Client: How does a binder grip a surface where acidic side chains crowd around exposed tyrosines and small nonpolar patches? That is the problem at this site on an Archease domain-containing protein from Chloroflexota.

The target sequence: METPFKIIDHTADIGIAVNGATLQQLFENAAIGLFNLIIDSSTLEDYTEYPISISSTNRESLLIDWLNELIYVYEVEHIVFKRFTITIFSDTHLESLCFGDFLDNKRHLIKREVKAATYHMLSITNDSDGFHATIIFDI

My starting minibinder, 63 residues long: RKSYEEAAEEFREKISDLYEYLREMKDKGYSKEEVYEIFRKYHSELREFREYYYYYYYYPRRR

Predicted starting complex, target first:
Amino acid sequence: METPFKIIDHTADIGIAVNGATLQQLFENAAIGLFNLIIDSSTLEDYTEYPISISSTNRESLLIDWLNELIYVYEVEHIVFKRFTITIFSDTHLESLCFGDFLDNKRHLIKREVKAATYHMLSITNDSDGFHATIIFDI
Amino acid sequence: RKSYEEAAEEFREKISDLYEYLREMKDKGYSKEEVYEIFRKYHSELREFREYYYYYYYYPRRR
Repeated sequence: METPFKIIDHTADIGIAVNGATLQQLFENAAIGLFNLIIDSSTLEDYTEYPISISSTNRESLLIDWLNELIYVYEVEHIVFKRFTITIFSDTHLESLCFGDFLDNKRHLIKREVKAATYHMLSITNDSDGFHATIIFDI
Repeated sequence: RKSYEEAAEEFREKISDLYEYLREMKDKGYSKEEVYEIFRKYHSELREFREYYYYYYYYPRRR
């Protein structure tokens, strides 16, 4: 006998666990993780360069603003990023050169839509192995 | 009256609508700065609205 109901697994969320030897590297690796959720990175070239500069009130809001800025550029400018070099970094400000490719449905294999990075369960921790965070995205 | 799931779905629909609107602005010839300004304004408002619903409706019931 099957159950009288079906649980709809509405997985509106997906997450990544991110690590970095430094907080700056954590931010770079978070961006790499984001685009690995969106697209098969093996289909990407890094033909184009896009500068980003953002300021926020603390390192947690900076991380979320960083990822949401990247999603914005992907959604509006149609650039898919593969590589990130943060050139200026503090708890409240970053500047990065972001390297990627213009979205091309013939060359690129999109994996999923990622609509926003969220503050859900966000905690940046630091221990002897470096910095760590879990980031939950709306999909 | 809204549940967490309803608020999350509403947010996702509105953010998708926002991106469509921003792309339409770009196609109509608005400057990059004009499009970005609209993004910053409305995305922040939508995110705060979603976090309000998440905080008050989902977080307590998670227990």

Consultant: It has to cover the nonpolar parts without burying charges that lack a partner. Your design approaches with two helices. Every structure and binding effect here, however plausible, is computed rather than measured. Each step mutates the baseline, meaning the best binder so far.

Client: What does Y36R do, in the second helix?

Consultant: It is expected to enhance affinity and becomes the baseline. The tyrosine hydrogen-bonds to target E69; arginine makes that a salt bridge, stays against target Y72 and adds a hydrogen bond to target Y50. Binder R40 also engages target E69 and the S53 backbone, while binder K32 replaces K26 as the partner of target E77. Positive charge seems to suit this acidic patch.

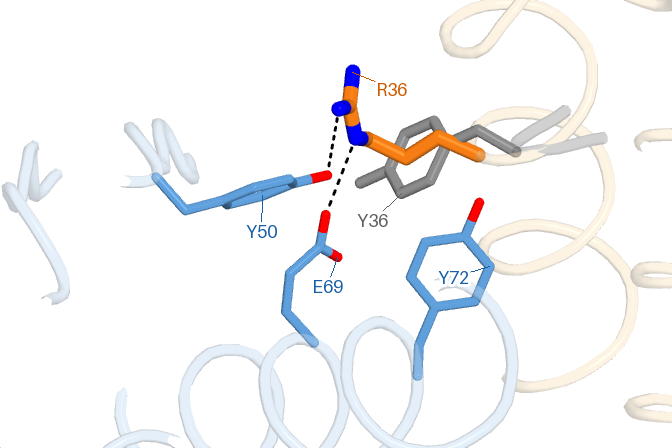
Y36R beside target Y50, E69 and Y72, with the old side chain gray, the new one orange and target residues blue. Throughout, dashed lines are the polar contacts of just the one model drawn; some don't hold up in repeat predictions, and the text doesn't count them.

Client: And K32R+Y54D, at opposite ends of that helix?

Consultant: This is expected to be a stronger binder, so both mutations join Y36R in the baseline. Arginine keeps the salt bridge to target E77 and now lies against target Y50. Aspartate preserves the tyrosine's hydrogen bond to target H120 with much less bulk. Their contributions can't be separated.

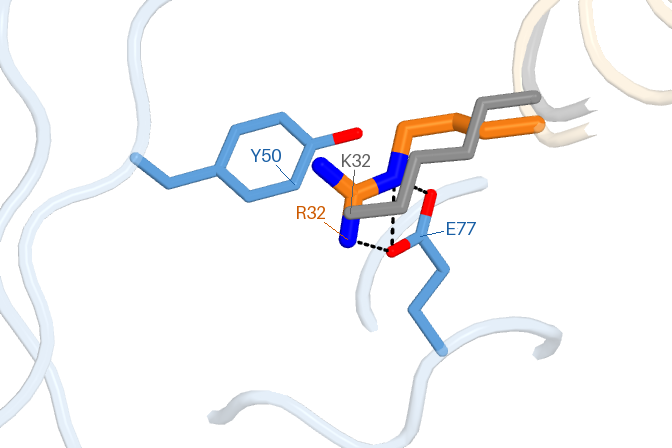
K32R with target Y50 and E77.

Client: What about H43F, midway along the second helix?

Consultant: Affinity is expected to stay about the same, and the baseline stands. Phenylalanine keeps the histidine's contact with target N68 and extends to target A116, but the extra nonpolar contact brings no clear gain.

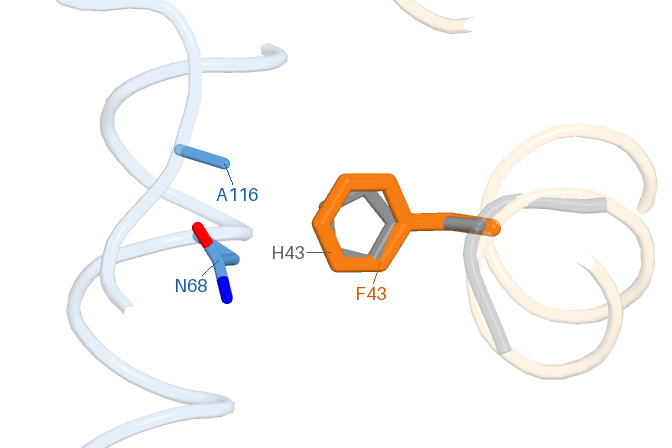
H43F with target N68 and A116.

Client: How does R32Y fare?

Consultant: It is expected to reduce affinity, so arginine stays. Tyrosine hydrogen-bonds to target Y50 but gives up the salt bridge with target E77, and the hydrogen bonds of binder R36 and R40 shift or disappear. The lost charge pair is a likely cause.

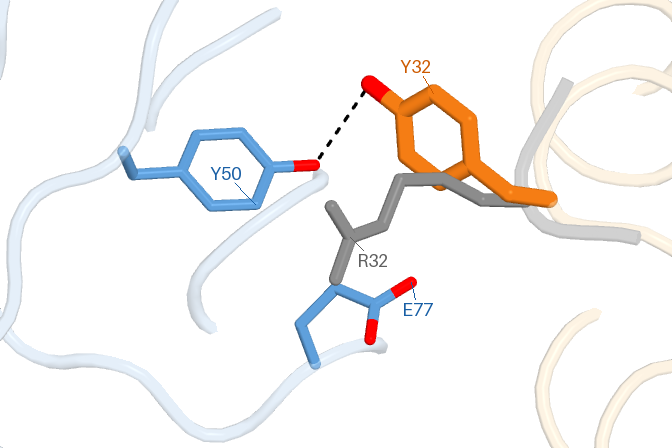
R32Y with target Y50 and E77.

Client: What happens with R12F+Y19W+R32E, across both helices?

Consultant: A far weaker binder is expected, with no reliable placement on the target. In the baseline, R12 rests against target K115, D138 and I139, and Y19 nestles among target I71, Y72 and E75. Glutamate at binder position 32 could repel target E77, though either new ring might also fit poorly.

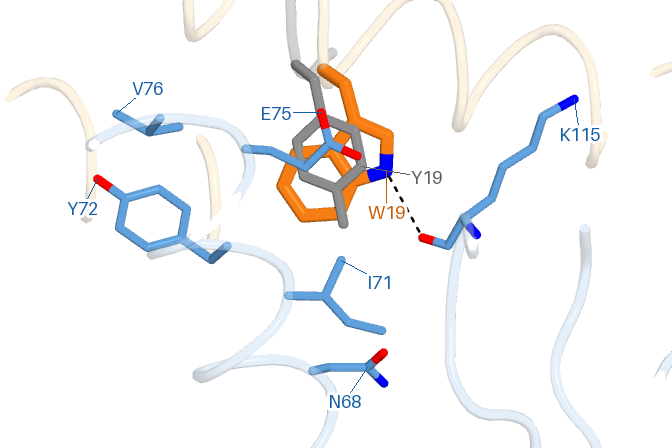
Y19W amid target I71, Y72, E75 and K115.

Client: And F11E+L22Q+E51Y?

Consultant: These are expected to reduce affinity sharply, and the new contacts are uncertain. Before mutation, binder F11 covers target A116 and D138, binder L22 meets target Y72 and V76, and binder E51 touches target Y119. Making two hydrophobic residues polar, with a new acid near target D138, could explain the loss.

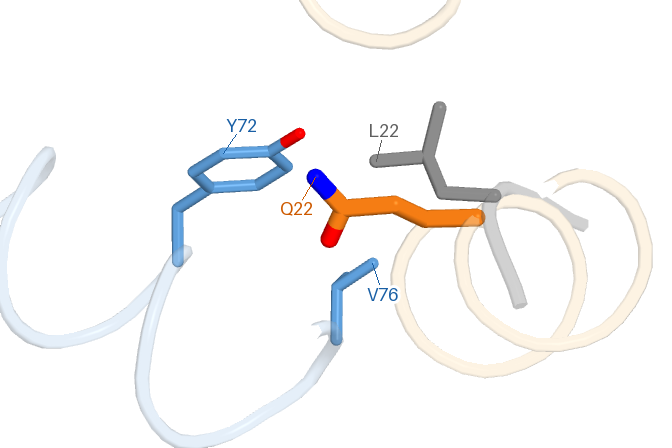
L22Q laid onto the earlier pose, near target Y72 and V76.

Client: What comes of S16N+R23F+F39H?

Consultant: The variant is expected to be a much weaker binder, and no dependable complex emerges. Binder S16 only grazes the target, but R23 pairs with target E75 and binder F39 leans on target N68 and Y72. Losing that charge and making the ring more polar are both plausible costs.

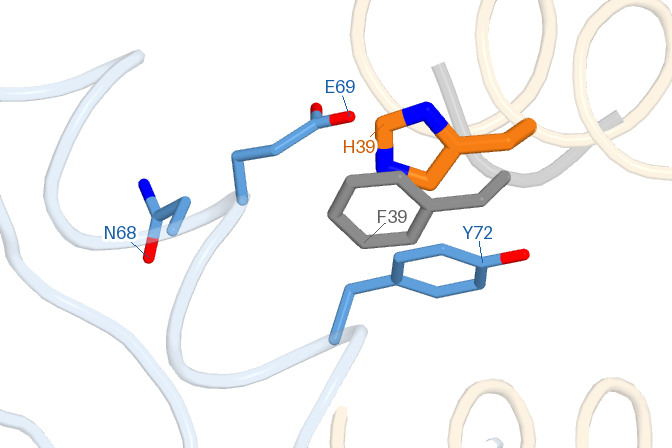
F39H laid onto the earlier pose, near target N68, E69 and Y72.

Client: What does F11M do alone, in the first helix?

Consultant: It is expected to reduce affinity greatly. Methionine loses the ring's contact with target A116 and scarcely reaches target D138. Hydrophobicity alone apparently falls short here, where a broad, flat side chain may be needed.

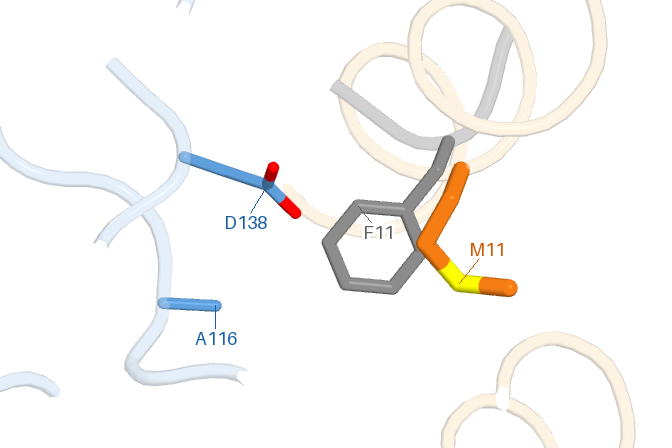
F11M with target A116 and D138.

Client: And R23G, farther along that helix?

Consultant: A weaker binder is expected. Arginine forms a salt bridge with target E75, hydrogen-bonds to its backbone and touches target V76; glycine merely brushes that valine. Those losses probably matter, and glycine may also loosen the helix.

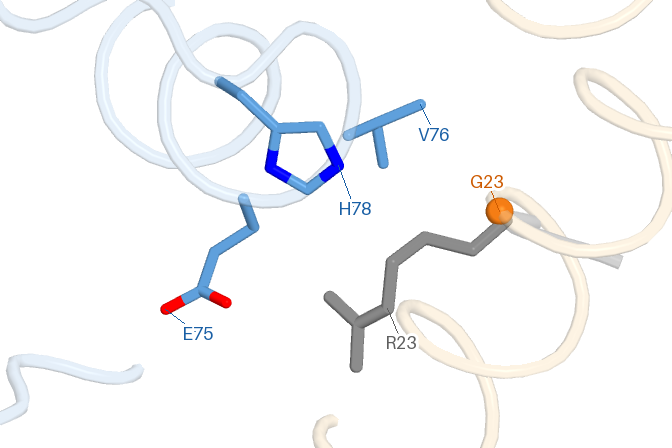
R23G with target E75, V76 and H78.

Client: How about R12N?

Consultant: Little change in affinity is expected, and the baseline is kept. Asparagine still meets target K115 but no longer reaches target D138 or I139, suggesting that those arginine contacts contribute little.

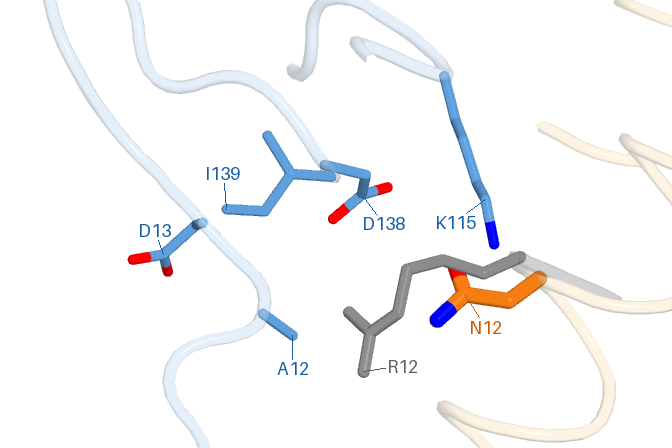
R12N with target K115, D138 and I139.

Client: What is the outcome of R23K+R47W+Y58Q?

Consultant: Together they are expected to reduce affinity severely, leaving no trustworthy pose. Binder R47 normally pairs with target D65 and lies along target I64 and Y119, while binder Y58 touches target H120. Tryptophan may be too bulky, or lysine may hold target E75 less well, but nothing singles out either.

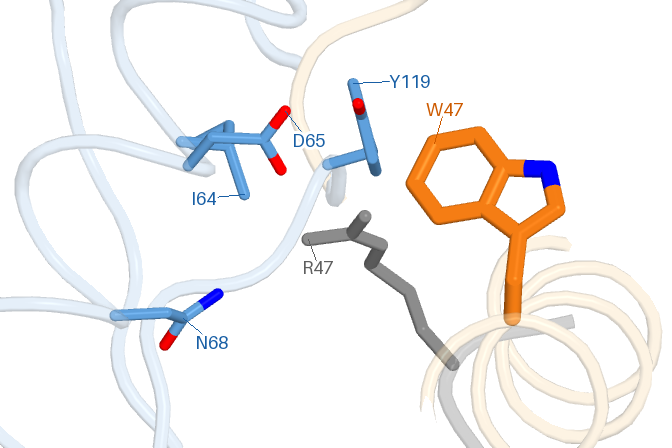
R47W laid onto the earlier pose, near target I64, D65 and Y119.

Client: And F11K?

Consultant: This is expected to be a far weaker binder. Lysine could in principle pair with target D138, yet it hardly touches it and leaves target A116. Binder Y19, R40 and D54 lose contacts too, so the phenylalanine may help seat the whole interface.

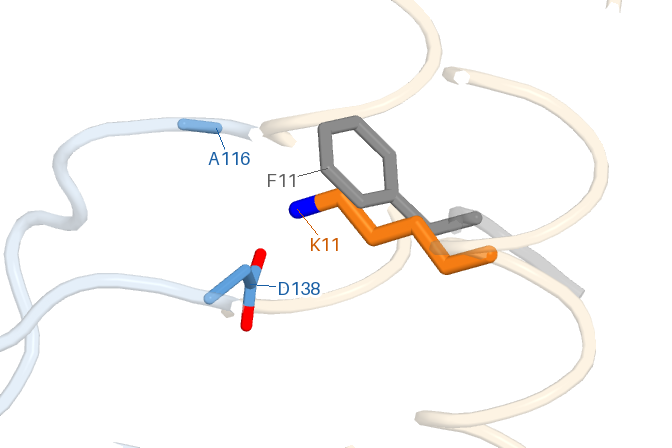
F11K with target A116 and D138.

Client: What about Y58F, in the loop after the second helix?

Consultant: Expected affinity is essentially unchanged, so tyrosine remains. Either ring rests against target H120, and the hydroxyl appears dispensable.

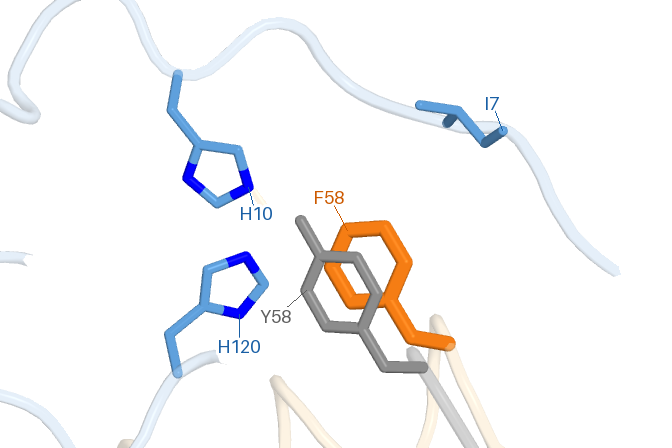
Y58F with target I7, H10 and H120.

Client: How does R12F+R23H turn out?

Consultant: The pair is expected to reduce affinity steeply, with no credible bound arrangement. Histidine is short and mostly neutral, a poor substitute for arginine opposite target E75. Even glycine there costs less, however, so phenylalanine near target K115 and D138 may add a penalty that asparagine avoids.

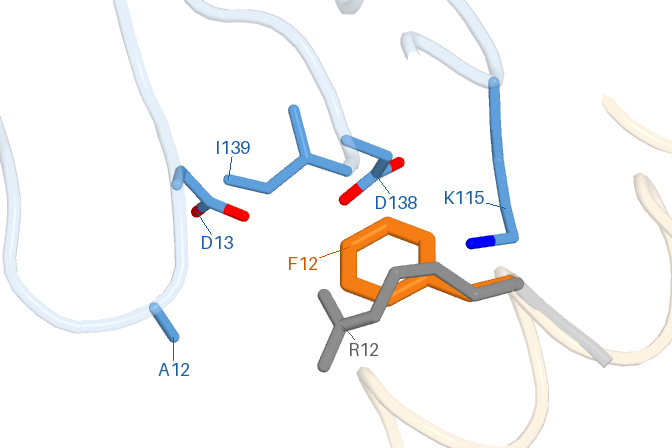
R12F laid onto the earlier pose, near target K115, D138 and I139.

Client: And R40L, in the second helix?

Consultant: It is expected to bind about as well as the baseline, which stays. Leucine loses the salt bridge to target E69 and the hydrogen bond to the target's S53 backbone. The contacts don't explain why this costs so little, though binder R36 may satisfy that glutamate by itself.

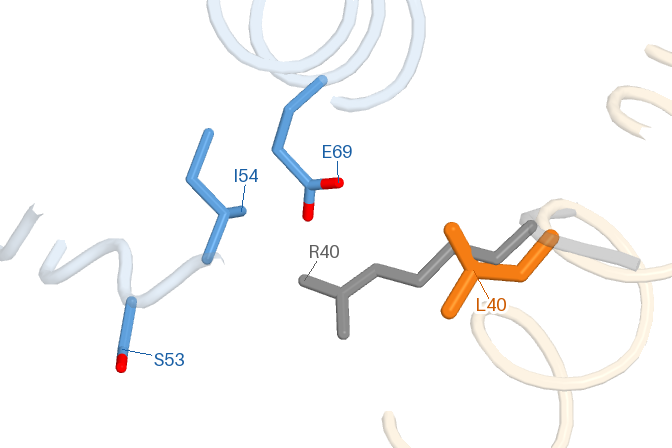
R40L with target S53, I54 and E69.

Client: What does F11Y+V35I+F39H give?

Consultant: A much weaker binder is expected, and its position is unresolved. Binder V35 and F39 both adjoin target Y72 in the baseline, so reshaping them may spoil that fit. The hydroxyl added near target A116 and D138 could also interfere.

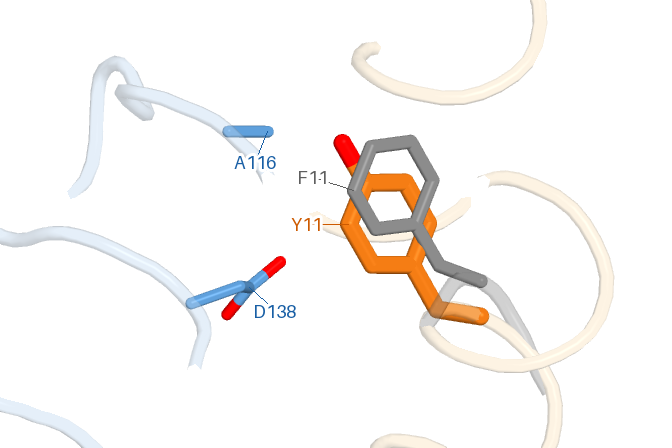
F11Y with target A116 and D138.

Client: And F39Y+E51Y, both in the second helix?

Consultant: They are expected to reduce affinity. Binder Y39 stays against target Y72 and hydrogen-bonds to the target's N68 backbone, while binder Y51 keeps the glutamate's contact with target Y119. But binder Y19 loses target Y72, so the new hydrogen bond may come at the expense of aromatic packing.

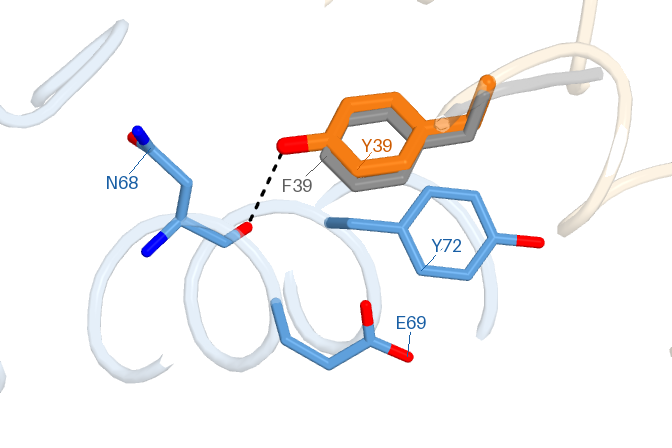
F39Y with target N68, E69 and Y72.

Client: What about S16Q+E51I?

Consultant: This is expected to be a weaker binder. Glutamine settles against target K115, which serine only skims, and isoleucine still meets target Y119, so the contacts offer no explanation. Every variant replacing binder E51 fares worse, but none changes it alone.

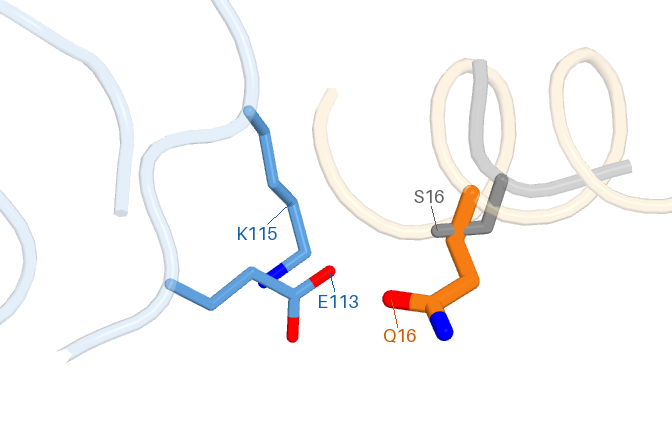
S16Q with target E113 and K115.

Client: How does H43F+R47M+Y58D fare?

Consultant: It is expected to enhance affinity and becomes the baseline. Phenylalanine adds target A116 to its contact with target N68. Methionine keeps target Y119 but gives up target I64 and the D65 salt bridge, and aspartate leaves target H120 without finding a steady partner. Since H43F alone changes little, the gain seems to need at least one of the others, perhaps through a continuous nonpolar patch formed by binder F43 and M47.

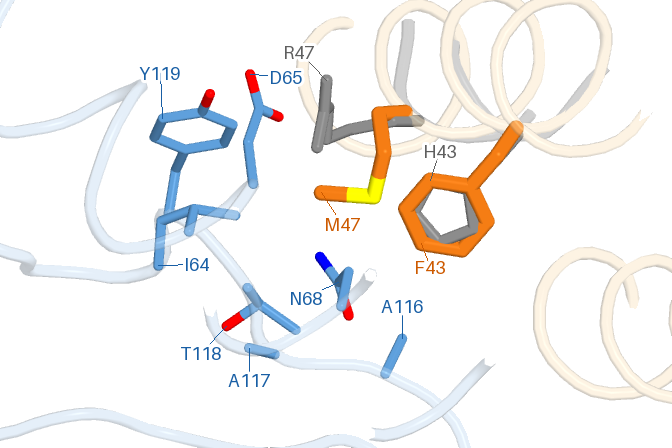
R47M and H43F with target I64, D65, N68, A116 and Y119.

Client: Which design is best overall?

Consultant: That one, carrying K32R+Y36R+H43F+R47M+Y54D+Y58D. It is expected to be a far stronger binder than the starting design.

Its sequence: RKSYEEAAEEFREKISDLYEYLREMKDKGYSREEVREIFRKYFSELMEFREYYDYYYDYPRRR

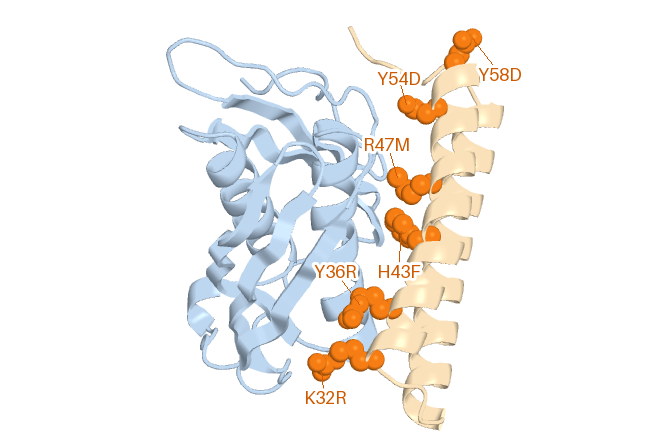
The final complex, with the target pale blue, the binder pale orange and side chains that differ from the start as orange spheres.

Client: So what does this target want from a binder?

Consultant: The predictions favor a nonpolar center edged with positive charge. Phenylalanine is preferred at binder position 11, over target A116 and D138. Binder Y19, L22, V35 and F39 surround target Y72 and seem worth keeping, although they change only in combinations. Arginines at binder positions 23, 32 and 36 suit target E75, E77 and E69, respectively. Binder F43 and M47 cover target A116 and Y119, and binder D54 hydrogen-bonds to target H120, though none has a demonstrated benefit alone. There is some latitude at binder positions 12, 40 and 58.

The predictions disfavor flexible or charged replacements for binder F11, removing the positive charge at binder position 23 or 32, and, less certainly, adding polarity around target Y72. An extra hydrogen bond or salt bridge does not by itself promise better predicted affinity.